Student: Which surface does the binder cover? The target is a nuclear transport factor 2 family protein from Actinomycetes, and the binder is a 69-residue minibinder.

Target: MREDSLPVIEIPTSEGVDRAAALARRWLPAFLAGRRADDDVYAAGVSTWHNIGEREAEIEQTPSRTRQEQAGADLRVEDVRVKVFDGGWVLQSVAVGTNADGAPVRIPSCLVVTLREGKIARFEEYADSRATERLFGAR

Starting binder: MKKYKPIEINKEAFKAFGKYYDKFKENPKSLTKEELEFLLAFAEQDKNFPIPLSKDQIKEMEKLFKELQ

Predicted complex (target, then binder):
């Protein structure tokens, strides 16, 4: 016989939301530029996950601007909306531009950022998989 | 440990990926051992990028690669 295992529903605090908002403001300019933010924004052992490929990785990341250059792409982030909650935020956006062949690319995405002890601990990205395939020139 | 011949991840690698991935989607058995190894190496070397290879596709590629050895 078994334990009931319903998910815990966390009740937010205004202090938690305010702290998350402050950190999001520190992080956001670097994210929009495709760079890492200051080191003290991140917890030790930041993890990443993408719905595309469903691979888990500990961050030792090539910055996204560098990765775009490696792919021969020229992308910018548009339609940015950040919705803060106690313990993190959701960033909705669209990567827009061209792939290496000059073909248009438009990748809607949703990034869930989770904090641990006031620092970024995890990124979970949900993006349009077909649009992402076009970044590689695939059909 | 390296399961596959390492690749340099650059613009040409991304273009090759797209070409071989399209080939795989049309007919998995049309890929050479080298093309399969390239796709598998790419996914292994860059886990932080959303490489559009599902777990099932990787398993199929691994099976095909092993059969060609």
């Amino acid at each position: 016989m078994r334990e009931d295992s319903l998910p815990v529903i966390e009740i937010p605090t205004s202090e938690g939301v305010d702290r998350a908002a402050a950190l999001a403001r520190r992080w956001l300019p670097a994210f929009l530029a495709g760079r890492r933010a200051d080191d003290d924004v991140y917890a030790a052992g930041v993890s990443t996950w993408h719905n595309i490929g469903e691979r888990e990785a500990e961050i030792e990341q090539t910055p996204s601007r560098t990765r775009q250059e490696q792919a021969g792409a020229d992308l910018r982030v548009e339609d940015v909306r950040v919705k803060v909650f106690d313990g993190g935020w959701v960033l909705q956006s669209v990567a827009v531009g061209t792939n290496a062949d000059g073909a248009p690319v438009r990748i809607p995405s949703c990034l869930v950022v989770t904090l641990r002890e006031g620092k970024i601990a995890r990124f979970e990205e949900y993006a349009d998989s077909r649009a992402t395939e076009r970044l590689f020139g695939a059909r | 440990m390296k399961k596959y011949k390492p690749i340099e991840i650059n613009k040409e690698a991304f273009k090759a990926f797209g070409k071989y991935y399209d080939k795989f989607k049309e007919n998995p058995k049309s890929l050479t051992k080298e093309e399969l190894e390239f796709l598998l190496a790419f996914a292994e070397q860059d886990k932080n990028f959303p490489i559009p290879l599902s777990k099932d596709q990787i398993k199929e590629m691994e099976k095909l690669f092993k059969e060609l050895q």

Tutor: It covers the target's helical patches around Gln70 and Phe136, along with the strand and loop running past His50 and Arg55. Every structure and binding outcome here is computed, with no measured affinity behind it. Each design is compared with the baseline, the best so far.

Student: Take F17L, F49L and L53V. The binder's helix 1 residue Phe17 rests on target Phe136. In the binder's loop, Phe49 touches target Arg67, Leu135 and Phe136, and Leu53 makes a backbone hydrogen bond with target Arg55. Is the variant predicted to be tighter or looser?

Tutor: Looser, by prediction, and no reliable pose emerges. Losing aromatic rings around target Phe136 may weaken the packing, though the mutations can't be judged separately.

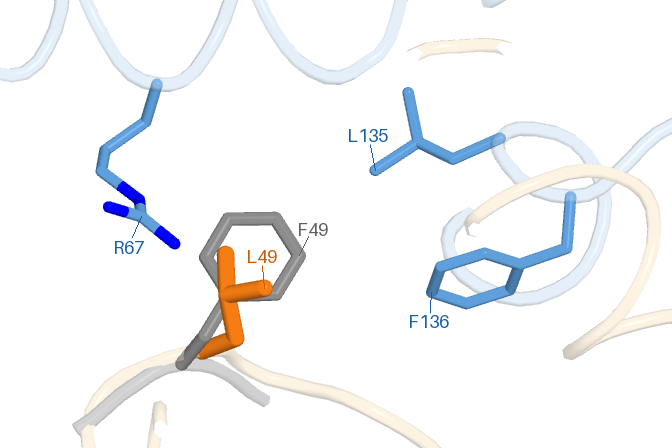
F49L beside target Arg67, Leu135 and Phe136, with the old side chain gray, the new one orange and target residues blue. The close-ups each come from a single predicted structure, whose polar contacts are dashed; the text counts only contacts that most of the models share.

Student: Where does F42R, F49L and I58K stand? Binder Phe42, in helix 2, also lies against target Phe136, while Ile58 in helix 3 grazes target Arg55.

Tutor: Far behind the baseline in predicted binding, with no dependable pose. A charged arginine is probably a poor neighbor for that hydrophobic ring, and the binder again loses Phe49.

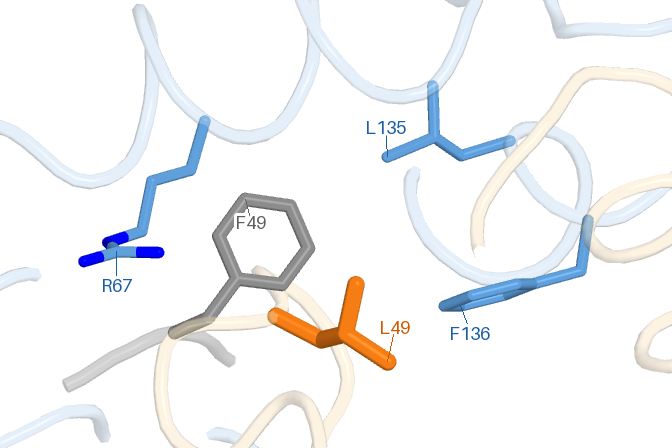
F49L with target Arg67, Leu135 and Phe136.

Student: Is computed binding lower or higher after Y21N, K47W and S54T? The binder's Tyr21, in helix 1, hydrogen-bonds to target Glu133. In its loop, Lys47 leans on target Arg55 and Ser54 has no lasting contact.

Tutor: Predicted higher, so this becomes the baseline. Binder Trp47 lies against target Arg67 and Thr54 against target Gly53, while Asn21 has no steady partner. Tryptophan's broad ring suits arginine, which may help offset the lost hydrogen bond.

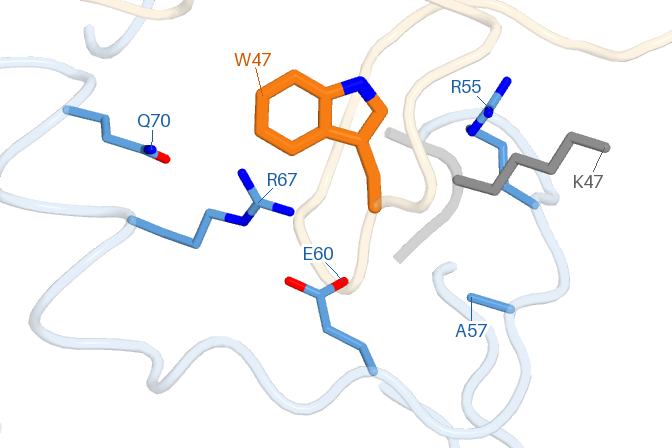
K47W with target Arg55, Ala57, Glu60, Arg67 and Gln70.

Student: Is modelled binding better after K11W, F42K and P52L, or not? Binder Lys11, in helix 1, shares a backbone hydrogen bond with target Gln70 and touches Gly72 and Ala100. Binder Phe42 and loop residue Pro52 both meet target Phe136, the proline also reaching Ile52.

Tutor: It's predicted to be far worse, and the binder can't be placed reliably. Charge beside target Phe136, added bulk at binder position 11 or a less rigid loop could each contribute.

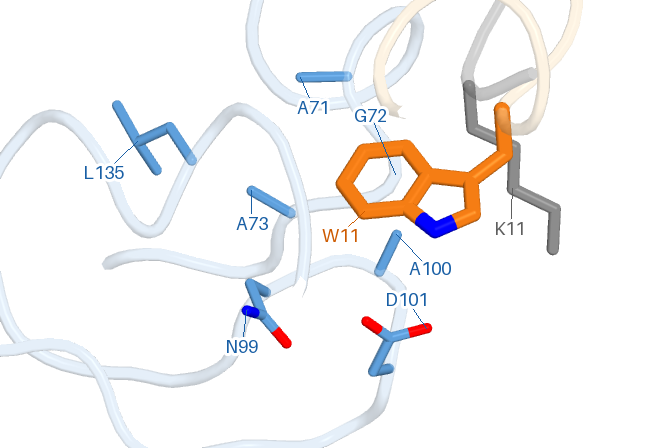
K11W, overlaid on the earlier pose, with target Ala71, Gly72, Ala100 and Asp101.

Student: My colleague thinks the design with K15Q, F17H and F49P is predicted to bind more poorly. The binder's Lys15, in helix 1, forms a salt bridge with target Asp101, and both phenylalanines touch target Phe136. Do you agree?

Tutor: Yes, predicted binding is far poorer, and the pose shifts. Binder Gln15 only hydrogen-bonds to target Asp101. His17 still reaches target Phe136, but Pro49 instead meets target His50, Thr132 and Leu135. Weaker charge pairing and less hydrophobic cover are plausible costs.

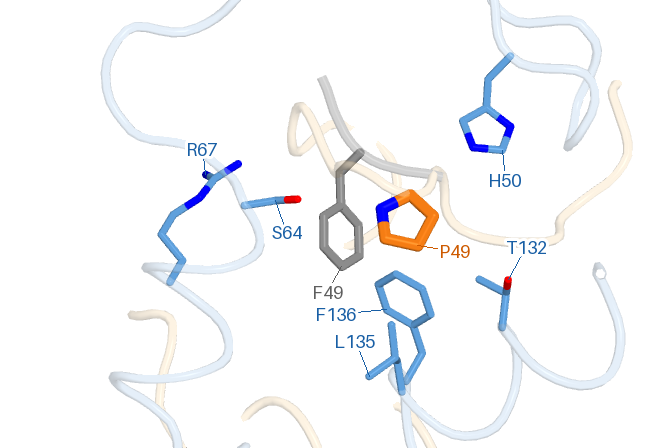
F49P with target His50, Arg67, Thr132, Leu135 and Phe136.

Student: Are I9S, A43M and I51F expected to give a tighter or looser binder? Its loop residues Ile9 and Ile51 touch target Gln70 and Phe136 respectively, and Ala43 in helix 2 has a backbone hydrogen bond with target Arg55.

Tutor: Much looser in the prediction, with no trustworthy pose. The larger side chains may crowd the space between target Arg55 and Phe136.

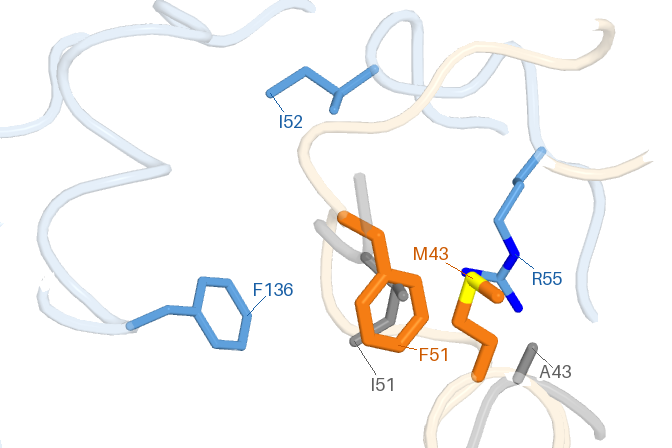
I51F and A43M with target Ile52, Arg55 and Phe136.

Student: Where would you place F17V, F49Y and K55R? Both binder rings lie on target Phe136, and the binder's Lys55, in helix 3, skims target Gly53.

Tutor: Behind the baseline, as modelled. Binder Val17 keeps touching target Phe136, while Tyr49 leaves it and hydrogen-bonds to target Gln68. The binder's new arginine makes only glancing contact. The added hydrogen bond may not repay the thinner cover on that ring.

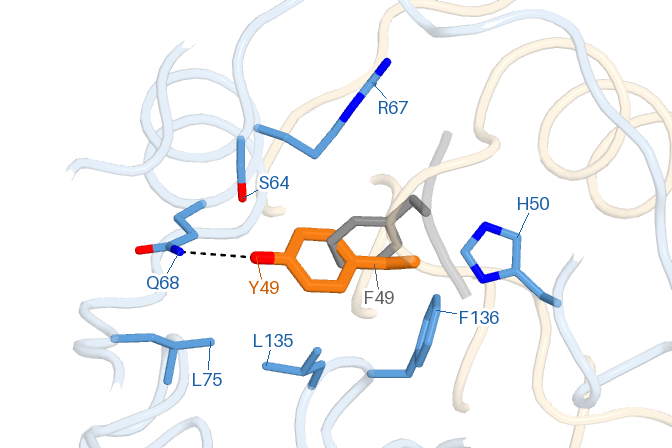
F49Y with target Arg67, Gln68, Leu135 and Phe136.

Student: Is predicted binding lower or higher with A43F, N48R and I58D? Binder Ala43 hydrogen-bonds with target Arg55, which binder Ile58 brushes. Asn48, in the binder's loop, hydrogen-bonds with target Thr48 and Glu60.

Tutor: It's computed to be far lower, and the binder shifts. Its Arg48 reaches target Phe31 and forms a salt bridge with Glu125, Phe43 scarcely meets target Arg55, and Asp58 has no steady partner. The binder also loses its helix 1 bonds to target Gln70 and Asp101, which may outweigh the new bridge.

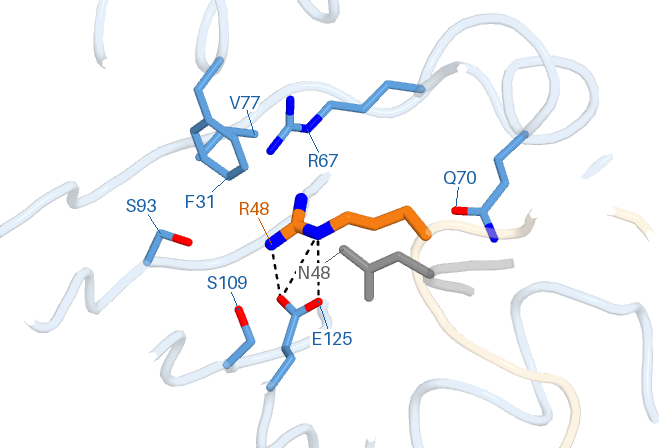
N48R, with the old binder overlaid on the new pose, near target Phe31, Arg67 and Glu125.

Student: Is computed binding better after F17L, L53F and I58M? Binder Phe17 sits on target Phe136, while Leu53 and Ile58 lie only lightly against target Arg55.

Tutor: No, it's predicted to be far worse, without a convincing pose. Losing the ring at binder position 17 is again a suspect, but such light contacts say little about the other mutations.

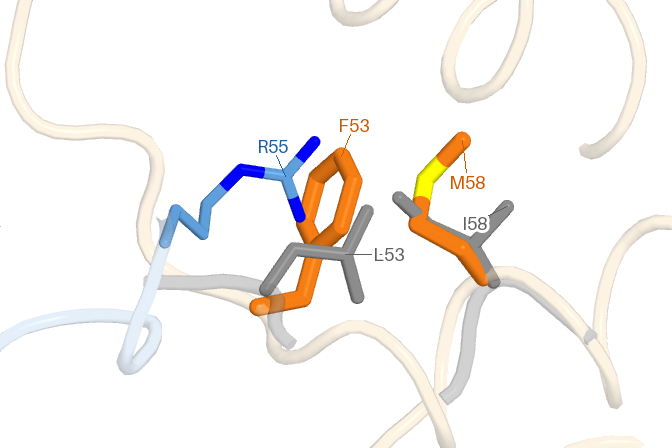
L53F and I58M with target Arg55.

Student: My colleague expects poorer binding from I9T, F14V and W47M. Binder Ile9 touches target Gln70, Phe14 in helix 1 spans target Gln70, Ala71 and Phe136, and Trp47 covers target Arg67. What's your opinion?

Tutor: The prediction agrees, by a wide margin, and offers no reliable pose. Valine is probably too short to bridge the two target patches as phenylalanine does, and the tryptophan ring goes too.

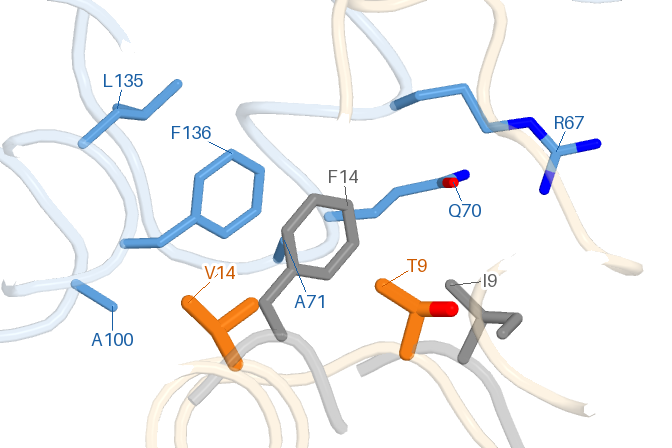
F14V and I9T with target Gln70, Ala71, Leu135 and Phe136.

Student: Is the prediction tighter or looser with I9L, D46H and F49W, all in binder loops? Ile9 touches target Gln70, Asp46 hovers near target Glu58, Glu60 and Arg67, and Phe49 contacts target Arg67, Leu135 and Phe136.

Tutor: Predicted tighter, giving a new baseline in a shifted pose. Binder Trp49 lies against target Arg65, Glu69, Ala73 and Leu75, and hydrogen-bonds with Glu69 and, through backbone, Arg55. Binder His46 also bonds to target Glu69, and Leu9 touches Glu69 and Ala73. A larger ring with a hydrogen-bond donor may suit this mixed surface, though the credit can't be divided.

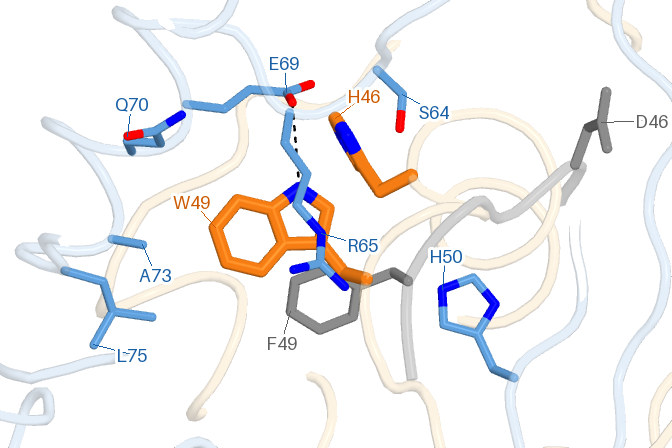
F49W and D46H with target Arg65, Glu69, Ala73 and Leu75.

Student: Where does L9I, N21Y and W47P stand? Binder Leu9 touches target Glu69 and Ala73, and Asn21 has no steady contact. Trp47 now meets target Thr48, Ala57, Ile59 and Ser64, with a backbone bond to Arg55.

Tutor: Ahead in predicted binding, so it becomes the baseline. The pose moves again. Binder Tyr21 regains its hydrogen bond to target Glu133 and touches Ala138, Pro47 settles against target Arg55 and Ala57, and Ile9 just brushes target Gln70. The restored bond and a stiffer loop may both help.

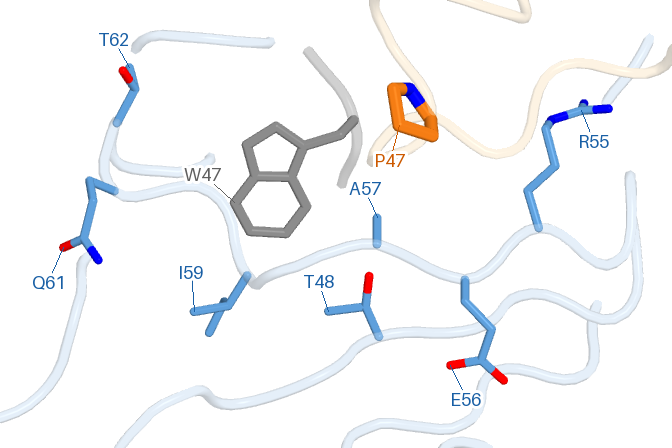
W47P with target Thr48, Arg55, Ala57 and Ile59.

Student: Is modelled binding lower or higher after K15E, Y21F and P47D? Binder Lys15 touches target Ala100 and Asp101, Tyr21 bonds to target Glu133, and Pro47 rests on target Arg55 and Ala57.

Tutor: Far lower, by prediction. Binder Glu15 puts negative charge beside target Asp101, which probably repels it. Phe21, lacking the hydroxyl, loses steady contact, and Asp47 only grazes the proline's partners.

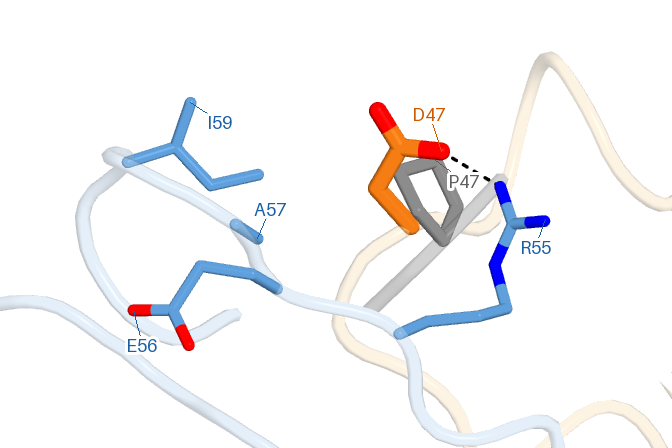
P47D with target Arg55, Glu56, Ala57 and Ile59.

Student: Is predicted binding better with K15S, Y21V and N48R, or not? Binder Lys15 and Tyr21 sit by target Asp101 and Glu133 respectively, and Asn48 bonds to the backbone of target Glu58 and touches Glu60.

Tutor: The modelled binding is much worse, and the pose changes. Binder Ser15 barely reaches the target and Val21 has no stable partner, probably because both are too short. Binder Arg48 moves to target His50 and Ile59.

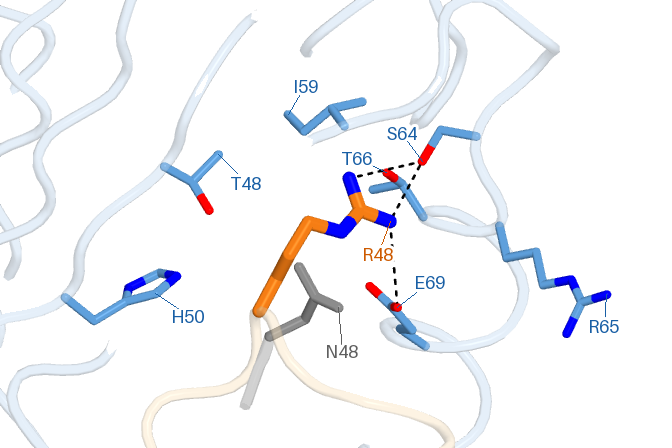
N48R with target Thr48, His50, Ile59 and Glu69.

Student: Is my colleague correct that the design with Y21K, P50Q and I51W is predicted to bind more poorly? Binder Tyr21 bonds to target Glu133, loop residue Pro50 nestles among target His50, Ile52, Thr132 and Phe136, and Ile51 touches target Phe136 with a backbone bond to Arg55.

Tutor: Yes, far more poorly in the prediction. Binder Gln50 has no lasting contact, Trp51 makes a backbone bond with target Gly53 instead, and Lys21 lies on target Phe136. The loop seems to lose the compact shape that fits this site.

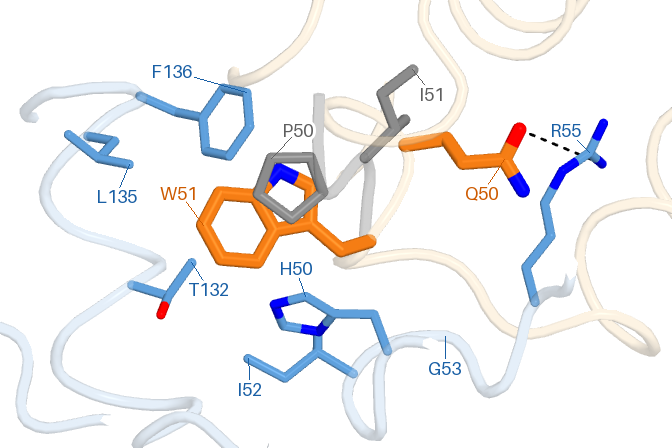
P50Q and I51W, with the old binder overlaid on the new pose, near target His50, Ile52, Arg55 and Phe136.

Student: Is computed binding tighter or looser with K15I, Y21Q and P52K? Binder Lys15 touches target Ala100 and Asp101, Tyr21 bonds to target Glu133, and Pro52 lies on target Glu133 and Phe136.

Tutor: Predicted far looser, with no credible pose. The binder plausibly misses both the charge near target Asp101 and the proline's rigid fit.

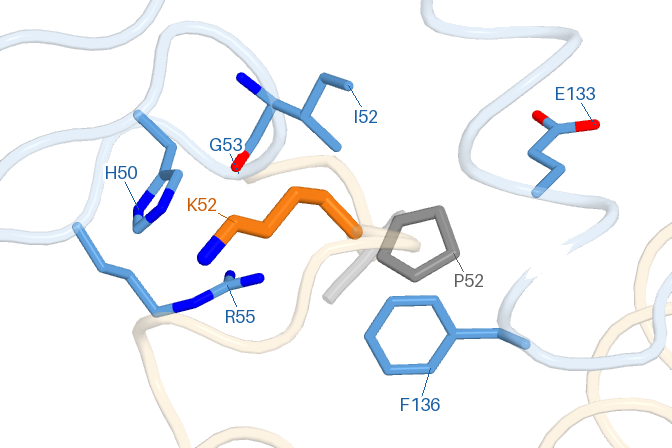
P52K, overlaid on the earlier pose, with target Ile52, Glu133 and Phe136.

Student: Which design is best overall, and what does this target want?

Tutor: The one reached through L9I, N21Y and W47P. It differs from the start by D46H, K47P, F49W and S54T, and is predicted to bind far better, with a confidently modelled interface.

Best binder: MKKYKPIEINKEAFKAFGKYYDKFKENPKSLTKEELEFLLAFAEQHPNWPIPLTKDQIKEMEKLFKELQ

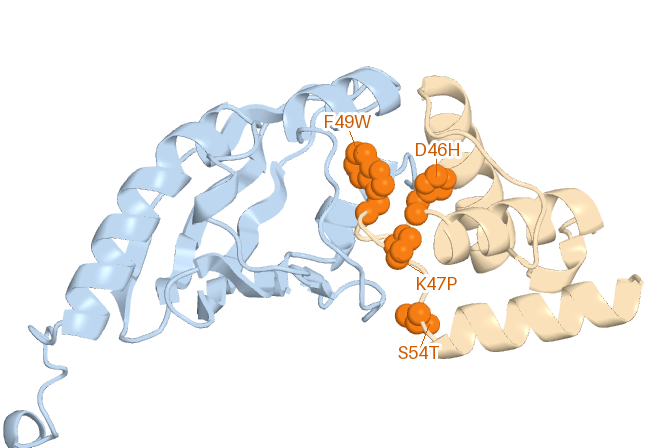
The whole final complex, with the target pale blue, the binder pale orange and side chains that differ from the start as orange spheres.

Tutor: The predictions favor surrounding target Phe136 with hydrophobic binder residues: aromatic Phe14, Phe17, Phe42 and Trp49, and compact Pro50, Ile51 and Pro52. In this pose, binder Trp49 also reaches target Arg67 and Ala71, and Pro47 fits against target Arg55 and Ala57.

Around that core, they favor binder Lys11 by target Gln70, a positive Lys15 near target Asp101, and a small, polar Asn48 by target Glu58. Binder Tyr21 suits target Glu133, although one improved design does without it.

Since the mutations come in groups, each preference is an inference. The predictions argue against shrinking the binder's core rings, replacing Phe42 or the core prolines with charged or polar residues, enlarging Ile51 or Asn48, and placing an acid beside target Asp101.